The target is phytoene synthase from Sphingomonadales, and the binder is a nanobody. Structures and outcomes alike were computed, not measured: a structure prediction model supplied them, and real binding may differ.

Target sequence: MQNLPREDIDCLSPPERLALAYATRRGRAAWEAFFLFERRLAETARPGREPLMIQLRLAWWRDRLAEPVERWPVSEPTLARLHAWGEHRSHLSSLVDGWEASVVGEDGGAALSSARVNAFAALAALLGETSLDDVRRAAQDLVSPSEATARSPRLSRAMRPLAVLRALAVRSAQGRPATPLADMAHVIRIGILGR

Starting nanobody: QVQLQESGGGLEQPGGSLRLSCATSGVLSDVLPVGWYRQAPGKQRELVATFPSEDSAYYADFVEGRFTISRDNAKNTVYLQMNGLRPEDTAVYYCHADSWDRSEYRNIDYWGQGTQVTVSS

Co-folded model of the target and the binder:
């Protein structure tokens, strides 16, 4: 007997779900699509899967991002969500390249980290941001939290989910005690204030 | 859930031909990677040919143009046409699908039970 389908966002990690709670109504679909696509690629490249199958499936995602959205198969639920990215979807292809480099190139994840910073900047541009320096700095701190500066960048309301993700990653890298209530209060303040 | 049923294996002479079929229980789609693996006794299972998408096929190097994968979406069936058979092609051939499970948010590998191909030396 088949269970009722879960909402696909229910599979997001606790940090992603918390960050998503701070998305604006206008930006929520694009944030959801981004988080779900990142997880889809991570599942595609999951350790223990055959490298050739990983590469072939990553190439499939690359091809979908490069073609007109009108050609997308309607049955693919992650692509259905990626319609929210519209013309900005091409900026996500570097995530695919980054995963491939991590699997076959053994670059320690460097290309993927750079691709994630670029993807957050593309999301900011999609959401109407014109100055991207603070977004790139926040994203850089997220992907390398042990090297983050003490000052968090000030982010617009549209980019509050990134501020939340950064805050959680930086706190985790500092080895703070596992006190979920204190972490929650800190993150809520950042989500409200944008830094 | 995907169920896979292979058929078409058998005994053949070198240089001969066989056509394997894989019936799927679900609708074949552009997003369901399907293909063929083989496993000879004492060896690891290896990819033979696959559709990572409806419009393209990938072949392992050892195929050397001798095999052709195709699909009939109306019949939910994937085929492997094997020409120029060699004794080293002797193996159990498995149909494989890489299905996206939305409820678990995972790729799940489905395998058929296999069909024996034997090429006499």
């Amino acid at each position: 007997m088949q269970n009722l389908p879960r909402e696909d966002i229910d599979c997001l990690s606790p940090p992603e779900r918390l960050a998503l709670a701070y998305a604006t109504r206008r930006g929520r679909a694009a944030w959801e699509a981004f988080f779900l696509f990142e997880r889809r690629l991570a599942e595609t490249a999951r350790p223990g899967r055959e490298p050739l199958m990983i590469q072939l499936r990553l190439a499939w995602w690359r091809d979908r991002l490069a073609e007109p959205v009108e050609r997308w198969p309607v049955s693919e639920p992650t692509l259905a969500r990626l319609h929210a990215w519209g013309e900005h979807r091409s900026h996500l292809s570097s995530l695919v390249d980054g995963w491939e480099a991590s699997v076959v190139g053994e670059d320690g994840g460097a290309a993927l980290s750079s691709a994630r910073v670029n993807a957050f900047a593309a999301l900011a541009a999609l959401l109407g941001e014109t100055s991207l320096d603070d977004v790139r700095r926040a994203a850089q701190d997220l992907v390398s939290p042990s090297e983050a500066t003490a000052r968090s960048p000030r982010l617009s309301r549209a980019m509050r989910p990134l501020a939340v993700l950064r805050a959680l990653a930086v706190r985790s890298a500092q080895g703070r005690p596992a006190t979920p209530l204190a972490d929650m209060a800190h993150v809520i303040r950042i989500g409200i204030l944008g830094r | 859930q995907v169920q896979l049923q292979e058929s078409g294996g058998g005994l053949e002479q070198p240089g001969g031909s066989l056509r394997l079929s894989c019936a799927t229980s679900g609708v074949l789609s552009d997003v369901l990677p399907v293909g063929w693996y083989r496993q000879a006794p004492g060896k690891q299972r290896e990819l033979v040919a696959t559709f990572p998408s409806e419009d393209s096929a990938y072949y392992a190097d050892f195929v050397e143009g001798r095999f052709t994968i195709s699909r009939d979406n109306a019949k939910n069936t994937v085929y492997l046409q094997m020409n120029g058979l060699r004794p080293e092609d002797t193996a159990v051939y498995y149909c494989h699908a890489d299905s996206w499970d939305r409820s678990e948010y995972r790729n799940i590998d489905y395998w058929g039970q296999g069909t024996q191909v034997t090429v006499s030396s």

## Trial 1: Arg106Glu

Each change was made to the parent sequence, meaning the best design so far, which at first was the starting nanobody. Arg106 sits in CDR3, the third binding loop. It packed against the target's Glu43, with the like-charged Arg46 close by.

Arg106Glu was predicted to diminish binding strongly, so the parent sequence stayed as it was. The model found no reliable placement for the variant. Glutamate probably set one negative charge against another at Glu43.

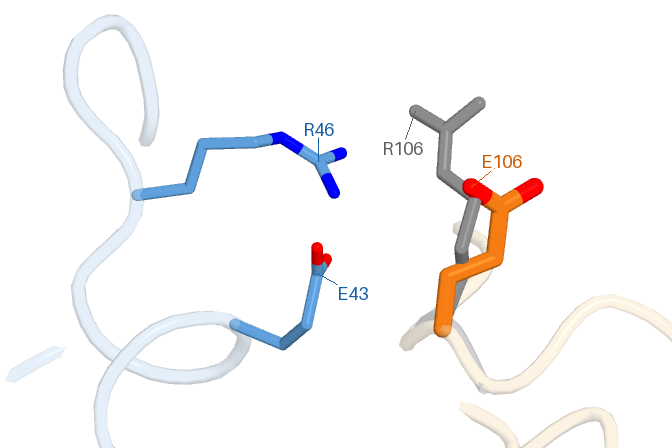
Arg106Glu, with the old side chain in gray, the new one in orange and the target's Glu43 and Arg46 in blue. These views use one predicted model apiece and draw its polar contacts as dashes; some don't hold up in repeat predictions, and the text doesn't count them.

## Trial 2: Tyr105Asn

Binder Tyr105, also in CDR3, packed on Cys11, Leu36 and Arg39 of the target. Its side chain also hydrogen-bonded to the backbone of Leu36.

A large predicted loss of binding followed, and the change was dropped. No trustworthy docking emerged. Asparagine is polar but small and has no ring, so it likely could not fill the space tyrosine had occupied.

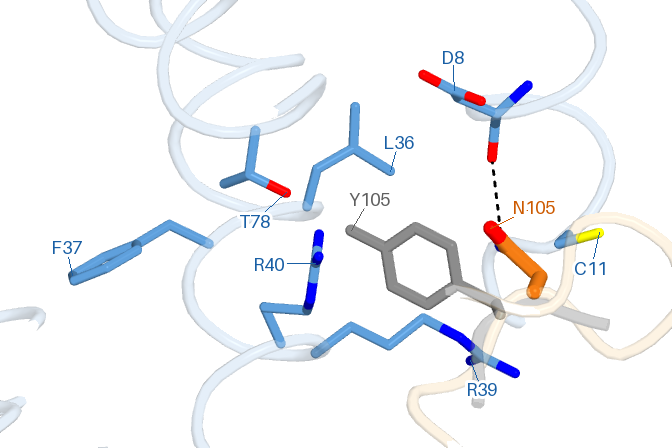
Tyr105Asn beside the target's Cys11, Leu36 and Arg39.

## Trial 3: Ser53Trp

Ser53 lies in CDR2, the second binding loop, where it only grazed Trp60 on a target helix. The change swapped one of the smallest side chains for the largest.

Binding was predicted to stay about the same, and the parent sequence was kept. Trp53 did pack on the target's Trp60, and binder Asp109 gained a salt bridge with Arg46. The added aromatic contact seems to have brought no net benefit.

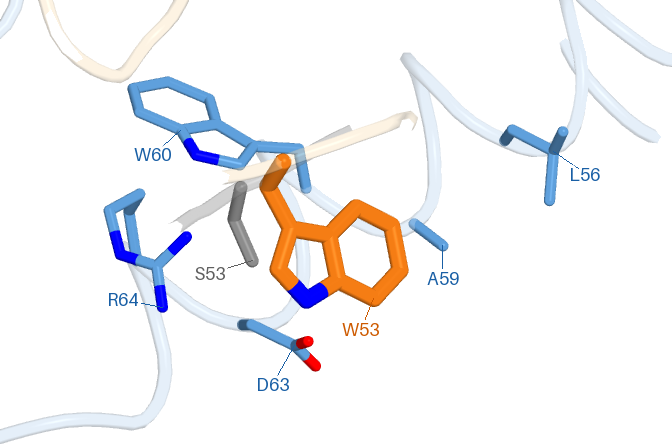
Ser53Trp facing the target's Trp60, with Leu56 and Asp63 nearby.

## Trial 4: Arg106Leu

Here Arg106, the neighbor of the target's Glu43, was replaced by a greasy side chain with no charge.

This was predicted to diminish binding strongly, and the parent sequence did not change. The model again gave no dependable pose. Leucine can still pack, but it cannot offer a positive charge to Glu43, which may be what was missed.

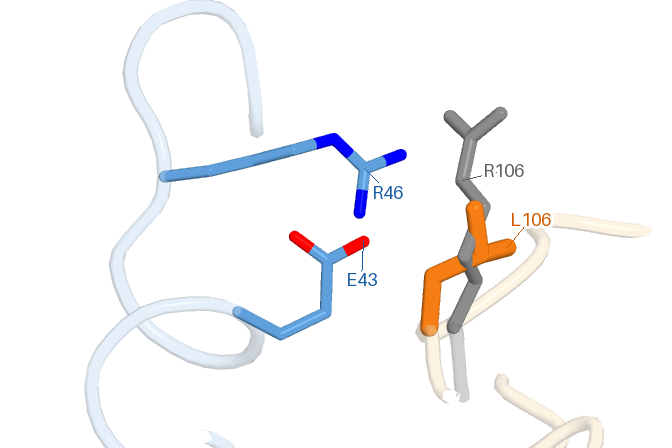
Arg106Leu near the target's Glu43 and Arg46.

## Trial 5: Asp98Asn

Asp98 in CDR3 formed a salt bridge with the target's Arg49. Asparagine is nearly the same size and shape but carries no charge.

The prediction was a severe drop in binding, so aspartate stayed. The variant's position on the target could not be modelled with confidence. Because size barely changed, the likeliest cause is the lost negative charge opposite Arg49.

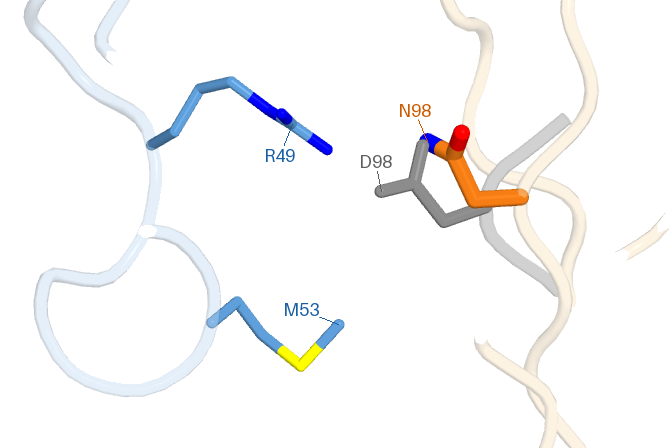
Asp98Asn, laid onto the earlier design's pose, near the target's Arg49 and Met53.

## Trial 6: Tyr105Lys

Tyr105, which packed on target residues Cys11, Leu36 and Arg39, was now changed to a long, positively charged side chain.

Lysine was predicted to diminish binding by a wide margin, and it was not carried forward. No clear pose resulted. Length alone seems not to replace an aromatic ring here, and a positive charge is a poor match for nearby Arg39.

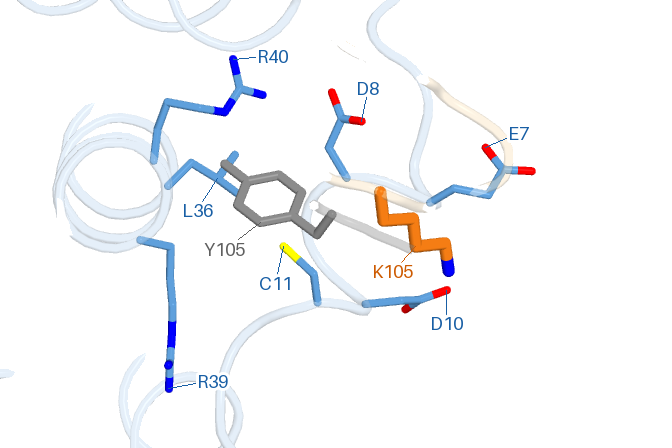
Tyr105Lys among the target's Asp8, Cys11, Leu36 and Arg39.

## Trial 7: Arg106Tyr

This change put a large aromatic side chain in place of Arg106, beside the target's Glu43 and Arg46.

Once more binding was predicted to fall sharply, leaving the parent sequence untouched. The model did not commit to a docked arrangement. Tyrosine brings bulk and a polar group, but no positive charge to set against Glu43.

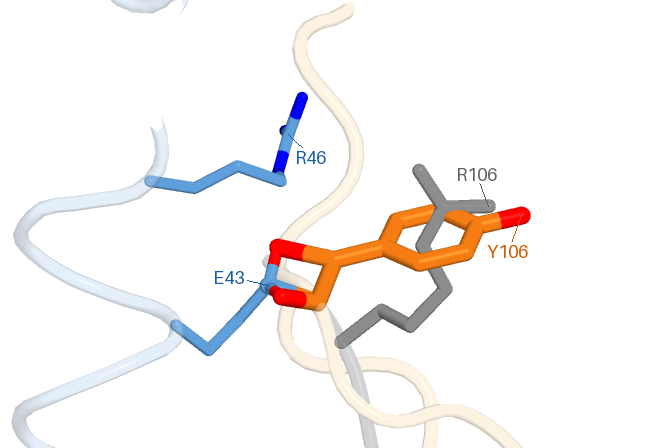
Arg106Tyr near the target's Glu43 and Arg46.

## Trial 8: Arg102Phe

Arg102 in CDR3 made only a marginal contact with the target's Cys11. Phenylalanine removed its charge and added a ring.

The change was predicted to diminish binding, plainly though less drastically than some others, and arginine was retained. The variant had no well-defined pose. Arg102's slight contact in the parent sequence does not explain the drop.

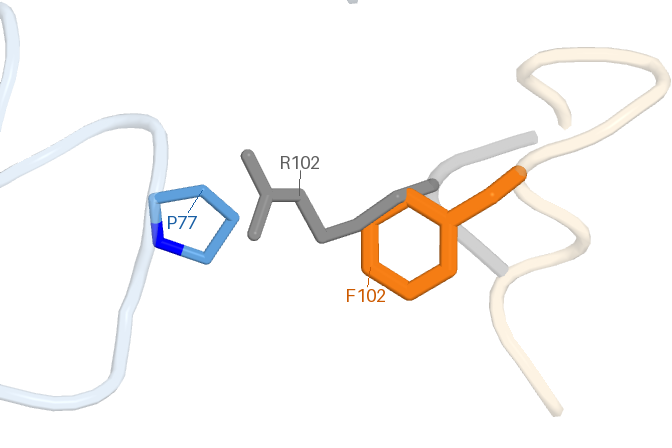
Arg102Phe near the target's Pro77.

## Trial 9: Asn107Tyr

Asn107, another CDR3 residue, packed on the target's Arg49. Tyrosine gave it far more reach.

Even so, the model predicted weaker binding, a plain loss, and the parent sequence stood. Tyr107 packed on target residues Arg40, Glu43, Thr44, Arg49 and Arg57, and hydrogen-bonded to Trp61. Meanwhile, binder Tyr105 lost its packing on Arg39 and its hydrogen bond to Leu36, and Tyr58 lost Leu56. The larger side chain may have disturbed contacts that mattered more.

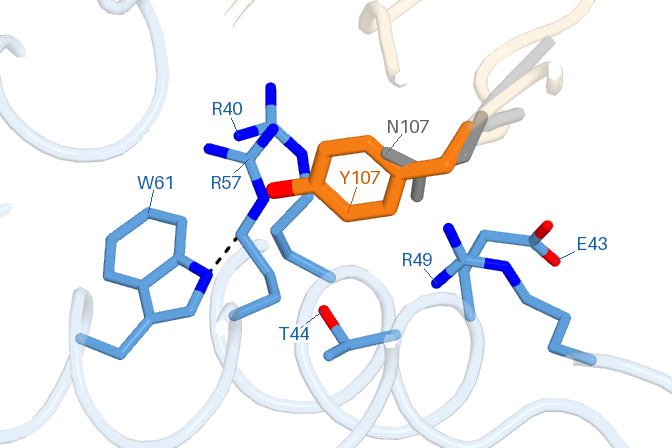
Asn107Tyr among the target's Arg40, Glu43, Arg49 and Trp61.

## Trial 10: Tyr105Glu

Tyr105 was exchanged for a negatively charged side chain, with the target's Arg39 within reach as a possible partner.

Binding was predicted to suffer badly, and tyrosine was kept. No convincing pose appeared. Any attraction to Arg39 evidently did not make up for the change, probably because glutamate lacks the ring that packed against Cys11 and Leu36.

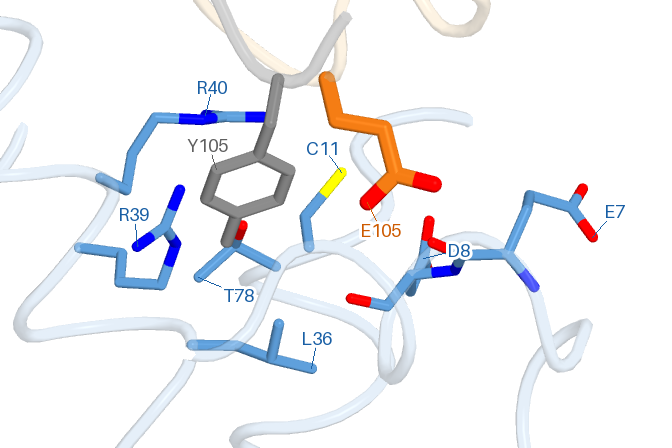
Tyr105Glu among the target's Cys11, Leu36, Arg39 and Arg40.

## Trial 11: Asp30Asn

Asp30 lies in CDR1, the first binding loop, and packed on Pro73 in a target loop. Asparagine keeps its size but removes the negative charge.

This change was predicted to boost binding, so Asn30 entered the parent sequence. The contacts do not show why: Asn30 held no lasting contact, and Tyr105 lost its hydrogen bond to Leu36. One possibility is relief from repulsion, since the target's Glu76 lies near this loop.

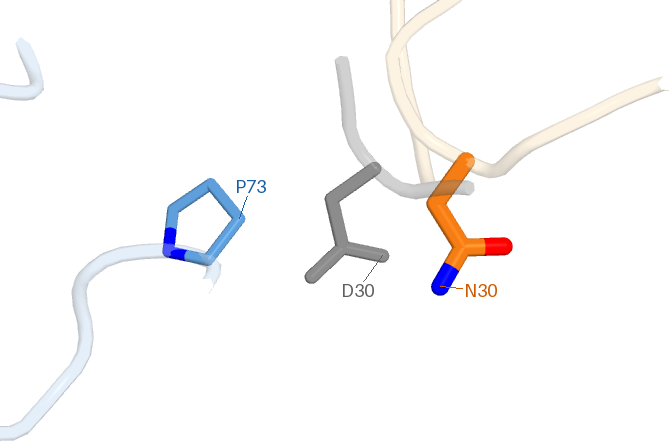
Asp30Asn near the target's Pro73.

## Trial 12: Tyr58Thr

Tyr58 in CDR2 packed on Leu52 and Leu56, two greasy residues of a target helix. Threonine is much smaller and has no ring.

The computed effect was a large loss of binding, and the change was rejected. Thr58 kept no stable contact and the whole pose shifted. Binder Leu47 lost Leu52, and the backbone of Pro52 lost its hydrogen bond to Arg57. Threonine was probably too small to cover the leucines.

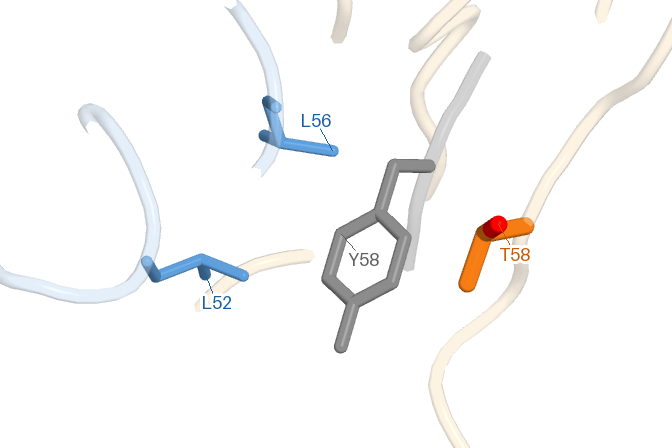
Tyr58Thr near the target's Leu52 and Leu56.

## Trial 13: Arg106Gly

In the current parent sequence, Arg106 both packed on the target's Glu43 and formed a salt bridge with it, while Arg46 remained close. Glycine removed the side chain altogether.

Binding was predicted to diminish strongly, and arginine remained. The model could not place the variant with confidence. The simplest explanation is the loss of the charge pairing with Glu43.

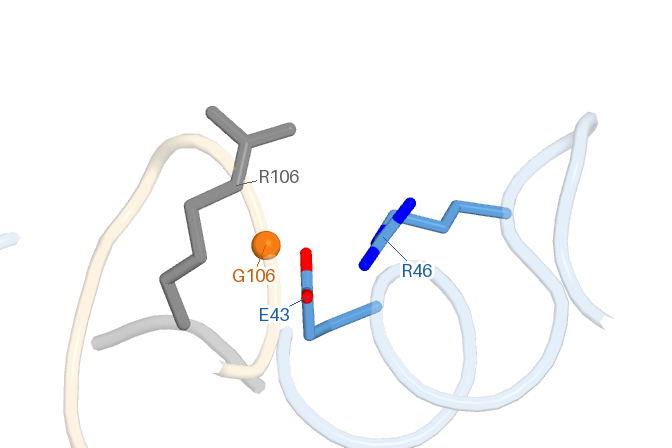
Arg106Gly near the target's Glu43 and Arg46.

## Trial 14: Ser103Ala

Ser103 in CDR3 reached the target's Arg6 through a backbone hydrogen bond, not through its side chain. Alanine removes only the hydroxyl group.

Predicted binding was essentially unchanged, and the parent sequence kept its serine. Ala103 made the same backbone hydrogen bond to Arg6, which suggests that the serine hydroxyl contributed little.

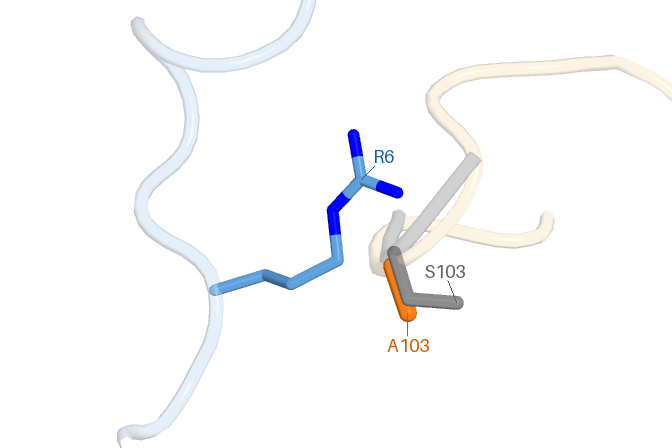
Ser103Ala near the target's Arg6.

## Trial 15: Asp98Glu

Asp98 still held its salt bridge with the target's Arg49. Glutamate carries the same charge on a slightly longer side chain.

The model predicted that this would boost binding, and Glu98 joined Asn30 in the parent sequence. Glu98 formed salt bridges with both Arg46 and Arg49. Its extra length probably helped it engage the two arginines. Nearby, Trp100 exchanged packing on Glu43 for Pro77, and Arg102 moved from Pro77 to Pro5.

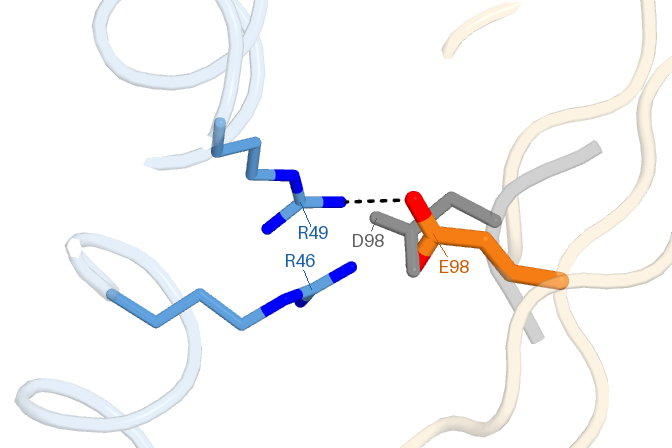
Asp98Glu near the target's Arg46 and Arg49.

## Trial 16: Ser53Lys

By now Ser53 packed on the target's Trp60 and hydrogen-bonded to it. Lysine added length and a positive charge.

A strong predicted loss of binding ruled the change out. Lys53 still packed on Trp60 and gained a salt bridge with Asp63, but the backbone of Val31 lost its hydrogen bond to Arg57, and Thr50 lost Met53. The new positive charge may have sat poorly near Arg57.

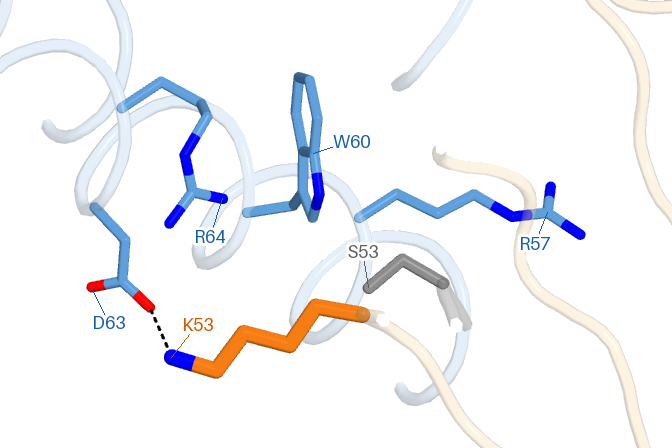
Ser53Lys among the target's Arg57, Trp60, Asp63 and Arg64.

## Trial 17: Leu32His

Leu32 in CDR1 made only slight contact with the target's Arg40 and Arg57. Histidine is more polar and has a ring.

It was predicted to diminish binding greatly, and leucine was kept. His32 packed on Arg57, yet neighboring Val31 lost its backbone hydrogen bond to Arg57 and its packing on Trp60 and Pro73. Losing Val31's hold may have cost more than the new contact gained.

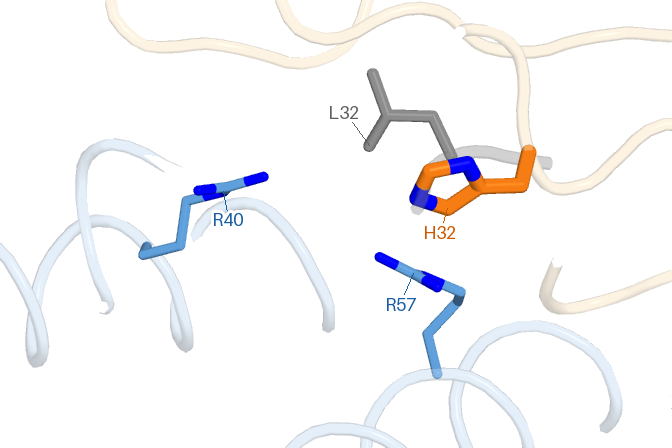
Leu32His near the target's Arg40 and Arg57.

## Trial 18: Asn30Asp

In this parent sequence Asn30 hydrogen-bonded to the target's Ser75. The change restored the aspartate of the starting design, this time alongside Glu98.

Binding was predicted to drop steeply, so asparagine stayed. Asp30 had no durable contact, and Val31 again lost its links to Arg57, Trp60 and Pro73. A negative charge near the target's Glu76 may be unfavorable, which would fit both trials at this position.

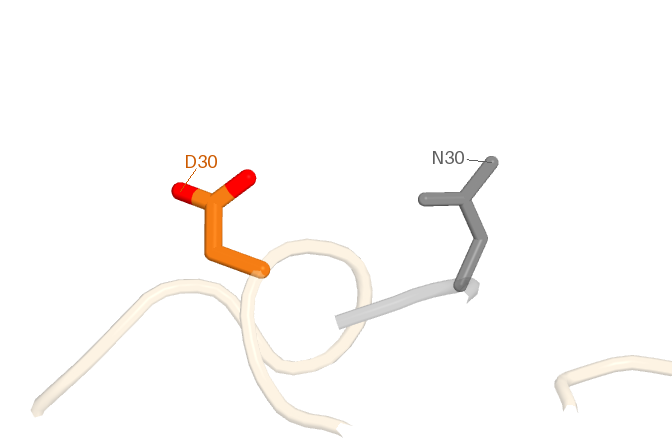
Asn30Asp, with the old binder laid onto the new pose and no target residue close enough to be drawn.

## The overall best design

The best design carried two changes, Asp30Asn and Asp98Glu, and was predicted to bind far better than the starting nanobody.

Final nanobody: QVQLQESGGGLEQPGGSLRLSCATSGVLSNVLPVGWYRQAPGKQRELVATFPSEDSAYYADFVEGRFTISRDNAKNTVYLQMNGLRPEDTAVYYCHAESWDRSEYRNIDYWGQGTQVTVSS

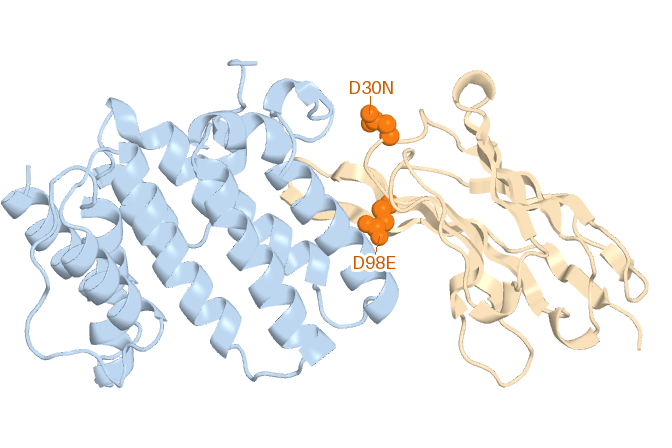
The whole final complex, with the target in pale blue, the binder in pale orange and the side chains that differ from the start as orange spheres.

## What this target wants from a binder

The predictions favor charges that complement the target's. Position 98 wants an acid facing Arg46 and Arg49, with glutamate preferred to aspartate and neutral asparagine a poor substitute. Position 106 wants arginine beside Glu43; acidic, greasy, aromatic and absent side chains all fared badly there.

Aromatic side chains matter at two positions. Tyr105 covers Cys11, Leu36 and Arg39, and no replacement tried, whether small or charged, could stand in for it. Tyr58 covers Leu52 and Leu56, where threonine fell short.

In CDR1, the predictions favor neutral asparagine over aspartate at position 30 and leucine over histidine at 32, perhaps because both help Val31 keep its place. At position 53, serine and tryptophan were about equal, but lysine is best avoided. Position 103 tolerates serine or alanine. Arginine at 102 and asparagine at 107 are worth keeping, though the reasons are less clear.

Above all, new contacts did not guarantee a gain: Asn107Tyr, Ser53Lys and Leu32His each added some, yet were predicted to weaken binding as others were lost.